# Nanobody mutations against a cupin domain-containing protein

The target is a cupin domain-containing protein from Actinomycetota.

Target sequence: MKFEFVTGAPISEEQALREAAEMGLHAIAYDHQQTEDSEVHFHEFNVNIWLISGEAAFATPDGEIYEAKSGCRLSAPAGWLHQELISPTHRLVLGTNIPASEWTQPIDKTEPGMLRA

Starting nanobody (VHH), numbered sequentially: QVQLQESGGGLVQAGGSLRLSCAASGRTFSDLSMGWFRQAPGKEREFVATISDSGVFTYYTDSVKGRFTISRDNAKNTVYLQMNSLKPDDTAVYYCAANASEVVRLVKVSDADYWGQGTQVTVSS

None of these nanobodies has been made or assayed, so every structure and binding outcome is a computational prediction.

## Round 1: D53G+V56I+F57V

This CDR2 variant is a far poorer predicted binder than the starting design and cannot be placed reliably on the target. Originally, binder Asp53 forms a salt bridge with target Lys69, and binder Val56 rests against target Glu55 and Pro88. The nanobody's Phe57 covers target Glu55, Ala56, Ala57, Glu67, Ser87 and Pro88. Losing both the charge pair and the broad ring plausibly costs too much.

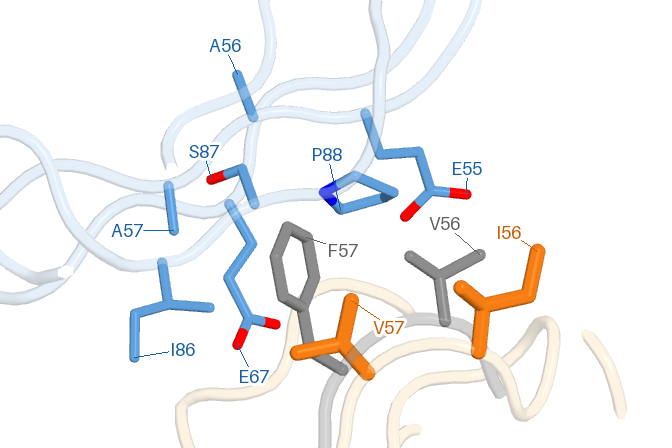
F57V and V56I overlaid on the earlier pose near target Glu55, Ala57 and Pro88, with old side chains gray, new ones orange and target residues blue. Here and below, any dashes link polar atoms that lie close in one sampled model; some don't hold up in repeat predictions, and the text doesn't count them.

## Round 2: D53S+V103T+K108R

Predicted affinity is much lower, and the pose is uncertain. Besides removing the Asp53 charge, the mutations alter CDR3, where Val103 contacts target Phe5 and Lys108 pairs with target Glu64. Threonine brings a hydroxyl to a hydrophobic contact, which may be costly, whereas arginine conserves the charge.

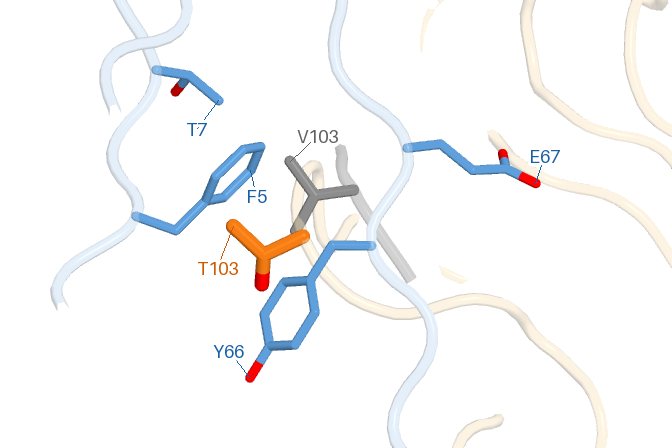
V103T near target Phe5, Thr7 and Glu67.

## Round 3: V103G+R105G

The double glycine mutation is computed to be favorable and becomes the running best. It gives up the Val103 contact with target Phe5, along with Arg105's salt bridge to target Glu67 and side-chain contact with Ile65. Both backbone hydrogen bonds survive, from binder position 103 to Glu67 and from 105 to Ile65. Binder Tyr59 and Val107 now lie against Ile65, suggesting that CDR3 relies on main-chain pairing with this target strand and that neighbors can replace lost side-chain contacts.

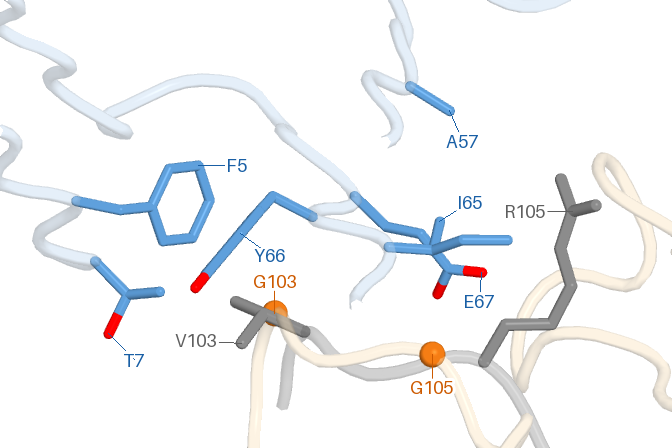
V103G and R105G beside target Phe5, Ile65 and Glu67.

## Round 4: F57Y+G103W+D111S

These mutations are predicted to be severely damaging, leaving no dependable binding mode. D111S removes a CDR3 charge close to the like-charged target Glu64, which ought to help. However, tryptophan may crowd the backbone bond between binder Gly103 and target Glu67, and the hydroxyl added to Phe57 may fit its patch poorly.

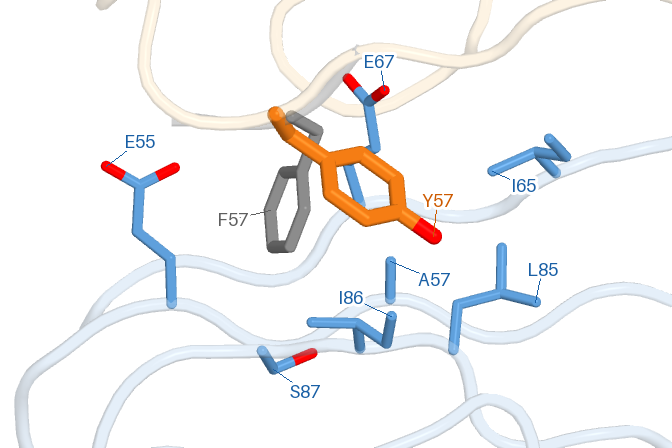
F57Y superimposed on the earlier pose near target Glu55, Ala57 and Ser87.

## Round 5: D53I+E102N

Predicted affinity falls far below that of the running best, with no well-defined complex. Isoleucine cannot reproduce the pairing of binder Asp53 with target Lys69 and may suit that charged setting badly. In CDR3, asparagine shortens Glu102, which hydrogen-bonds to target Thr7. Their separate effects are unknown.

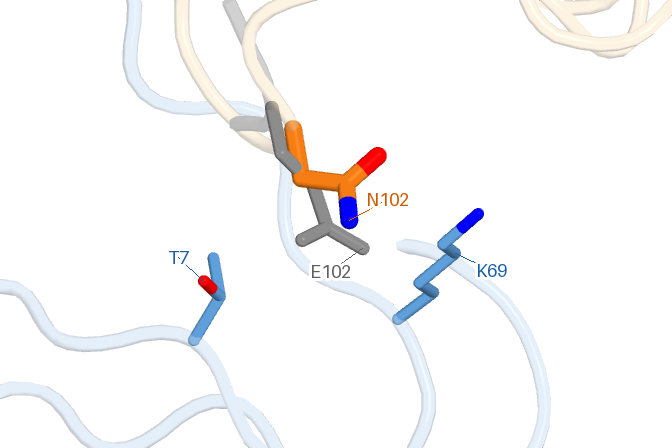
E102N with target Thr7 and Lys69.

## Round 6: E102S+V104R+V107N

This CDR3 variant is a much better predicted binder and takes over as the running best. Where Val104 only grazed target Glu64 and Ile65, Arg104 forms a salt bridge with Glu64 and leans on target Tyr66. Binder Asn107 keeps valine's contact with Ile65 and adds a hydrogen bond to the target Gly63 backbone. Ser102 largely loses glutamate's hold on target Thr7.

Elsewhere, binder Tyr59 gains a hydrogen bond to target Glu67, while binder Asp53 now sits near that like charge. A more positive CDR3 probably suits the acidic strand, although no mutation can be credited individually.

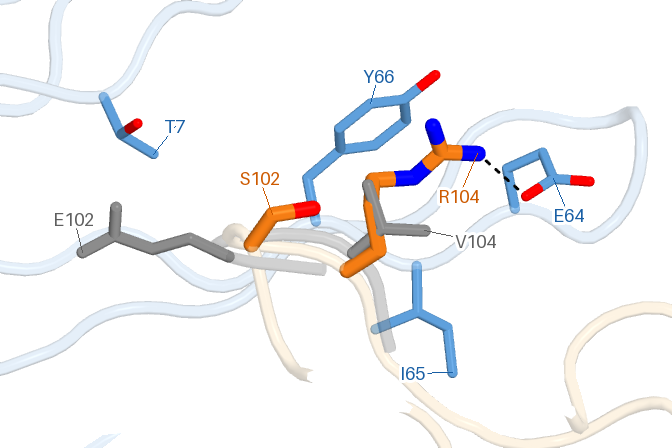
V104R and E102S with target Thr7, Glu64 and Tyr66.

## Round 7: F57Q+N107S

The pair is computed to be strongly unfavorable. Binder Ser107 retains both of asparagine's contacts. Gln57 hydrogen-bonds to target Ser87 and the Glu55 backbone and still touches Ala56 and Ala57, but lacks phenylalanine's contacts with Glu67 and Pro88. Binder Ser33 replaces Tyr59 as a hydrogen-bond partner of Glu67. The new polar bonds apparently fail to repay the loss of the ring.

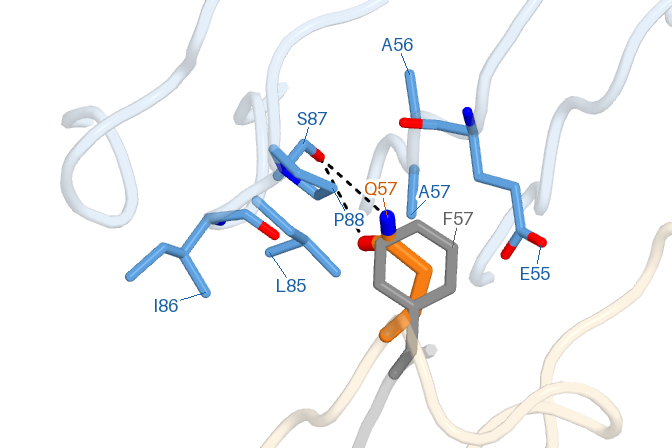
F57Q among target Glu55, Ala56, Ala57, Ser87 and Pro88.

## Round 8: S54G+F57D+S101A

Predicted affinity drops sharply, and the nanobody has no trustworthy placement. Glycine removes the Ser54 hydroxyl, a hydrogen-bond partner of target Glu55. Aspartate replaces the Phe57 ring with a negative charge near target Glu55 and Glu67, where repulsion is likely. Ser101 in CDR3 had no persistent target contact to lose.

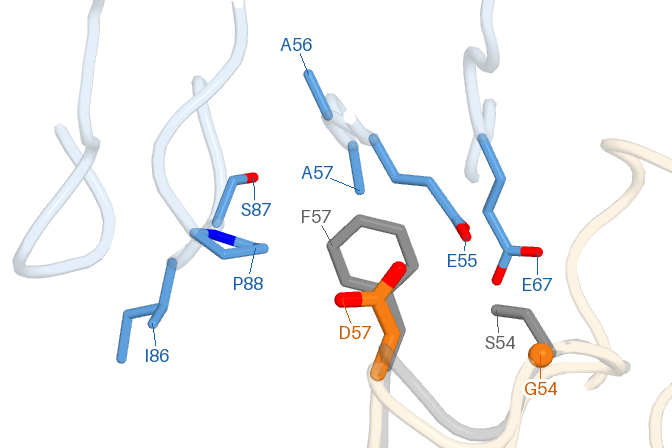
F57D and S54G overlaid on the earlier pose near target Glu55, Glu67 and Pro88.

## Round 9: L32Y+D53S

This variant is a much poorer predicted binder. Position 32 in CDR1 makes no lasting target contact as leucine or tyrosine. Binder Ser53 escapes the like-charge encounter with target Glu67, but exchanges the Lys69 salt bridge for a glancing touch. Binder Tyr59 also loses its bond to Glu67, while Ser33 gains one. The lost salt bridge may matter, though an indirect effect of Tyr32 is also possible.

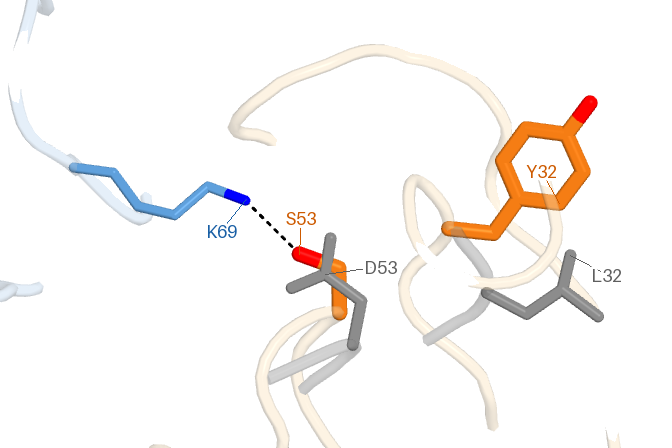
D53S and L32Y with target Lys69.

## Round 10: S33E+R104N+K108F

The combination is predicted to be highly damaging and yields no reliable pose. Replacing binder Arg104 and Lys108 removes both salt bridges to target Glu64. In CDR1, Ser33 lightly touches target Glu67 and now becomes an acid itself. All three mutations make the nanobody more negative, a likely mismatch with this surface.

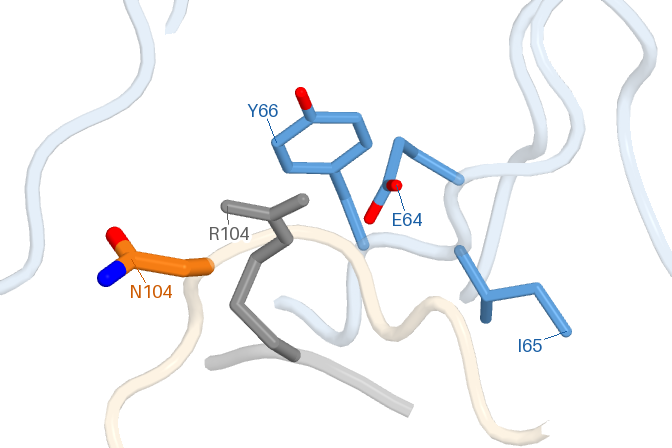
R104N superimposed on the earlier pose beside target Glu64, Ile65 and Tyr66.

## Round 11: D53S+G103T+K108R

On the current running best, this set is computed to be very unfavorable, and its pose is unresolved. It installs the same residues as round 2, again removing the salt bridge to target Lys69 while keeping a positive charge for Glu64. Threonine may disturb the backbone bond from binder position 103 to target Glu67, but branching alone cannot explain this, since valine supported that bond.

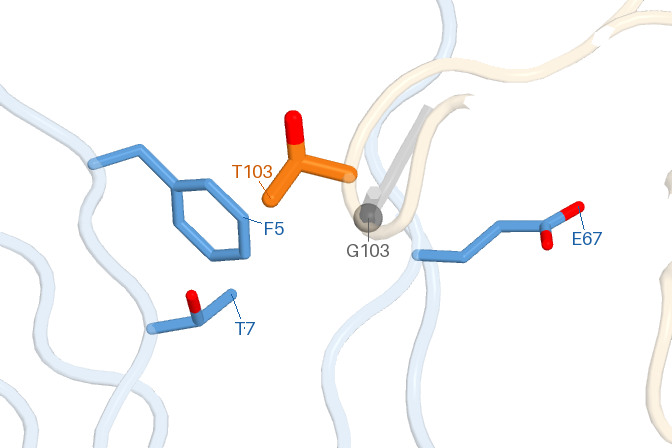
G103T near target Phe5, Thr7 and Glu67.

## Round 12: S33P+F57Q

Predicted affinity is far lower, with no convincing docked arrangement. Glutamine again replaces the broadly contacting Phe57 ring. Proline could distort CDR1, and it cannot supply the hydrogen bond that binder Ser33 made to target Glu67 in round 7.

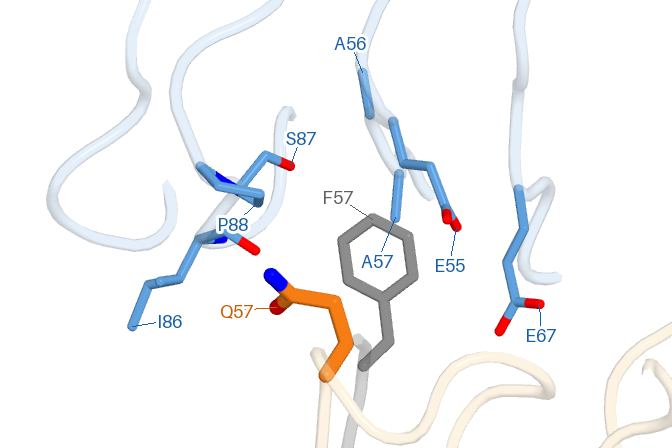
F57Q overlaid on the earlier pose near target Glu55, Glu67 and Pro88.

## Round 13: D53S+G105M+D111Y

These mutations are predicted to be advantageous and are carried forward as the running best. Binder Ser53 now hydrogen-bonds to target Glu67 and Lys69, and its neighbors Ser52 and Ser54 gain bonds to Glu67. Met105 preserves the backbone bond to target Ile65 and adds a hydrophobic contact with it. Tyr111 rests against target Glu64, where aspartate presented a like charge.

The nanobody loses its Ser54 bond to Glu55, its Tyr59 bond to Glu67 and its Asn107 contact with Ile65. Removing two acids near target glutamates plausibly outweighs these losses. D53S also appeared in rounds 2, 9 and 11, so its value may depend on the accompanying mutations.

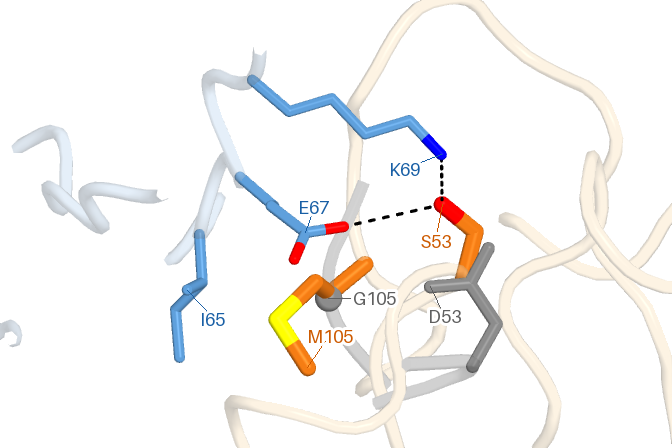
D53S and G105M with target Ile65, Glu67 and Lys69.

## Round 14: S30T+F57Y+G103W

The result is a far poorer predicted binder whose position is uncertain. Ser30 in CDR1 only brushes target Lys69, so threonine probably matters little. F57Y and G103W recur from round 4, suggesting that at least one disrupts the ring's patch or the backbone pairing with target Glu67.

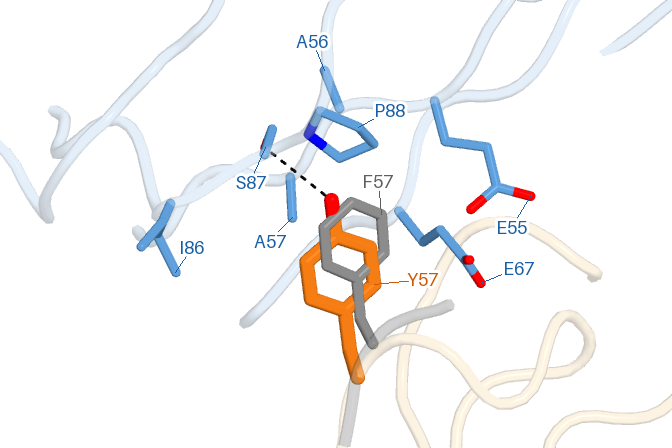
F57Y near target Glu55, Ala57 and Pro88.

## Round 15: S52T+S53P+F57I

This CDR2 set is computed to be markedly unfavorable. Binder Thr52 still touches target Glu67 but loses its hydrogen bond, and Pro53, with neither a hydroxyl nor a backbone NH, bonds to neither Glu67 nor Lys69. Binder Ser54 switches from Glu67 back to Glu55. Ile57 reaches target Glu55, Ala56 and Ala57 but misses Glu67, Ser87 and Pro88. A new salt bridge from framework Lys65 to target Asp37 apparently cannot compensate.

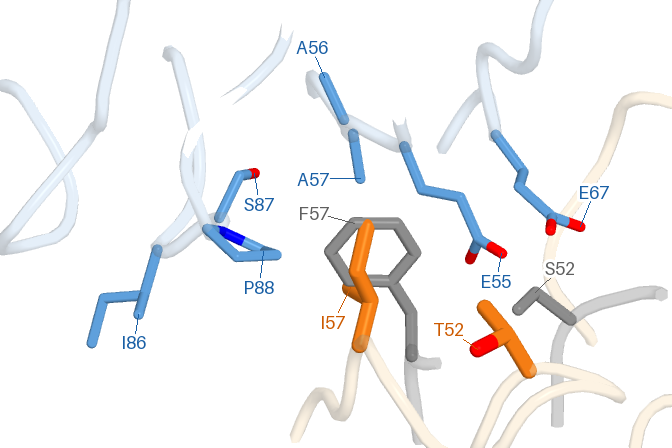
F57I and S52T near target Glu55, Glu67 and Pro88.

## Final design and the target's preferences

The best design, from round 13, carries D53S+E102S+V103G+V104R+R105M+V107N+D111Y relative to the start. Its predicted affinity is much higher, and its interface is confidently modelled.

Final sequence: QVQLQESGGGLVQAGGSLRLSCAASGRTFSDLSMGWFRQAPGKEREFVATISSSGVFTYYTDSVKGRFTISRDNAKNTVYLQMNSLKPDDTAVYYCAANASSGRMLNKVSYADYWGQGTQVTVSS

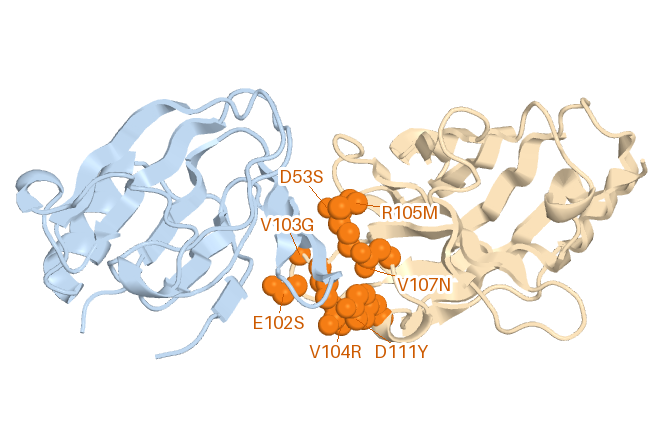
The final complex, with the target pale blue, the nanobody pale orange and side chains differing from the start as orange spheres.

The predictions favor a CDR3 whose backbone pairs with target Ile65 and Glu67, with glycine at binder position 103 and a hydrophobic methionine at 105. Binder Arg104 and Tyr111 suit target Glu64, while polar Ser102, Asn107 and Lys108 bond to the target backbone at Phe5, Gly63 and Asp62, respectively. In CDR2, they favor serines at 52 to 54 around target Glu67, Val56 and Phe57 over the patch between target Glu55 and Pro88, and Tyr59 against target Ile65 and Leu85.

Every variant replacing binder Phe57, or placing threonine or tryptophan at 103, is a far poorer predicted binder, although none of these mutations is tried alone. The predictions also argue against adding acids near target Glu55, Glu64 or Glu67, stripping the positive charges at binder positions 104 and 108, and putting residues unable to donate side-chain hydrogen bonds, such as proline, into the final serine cluster.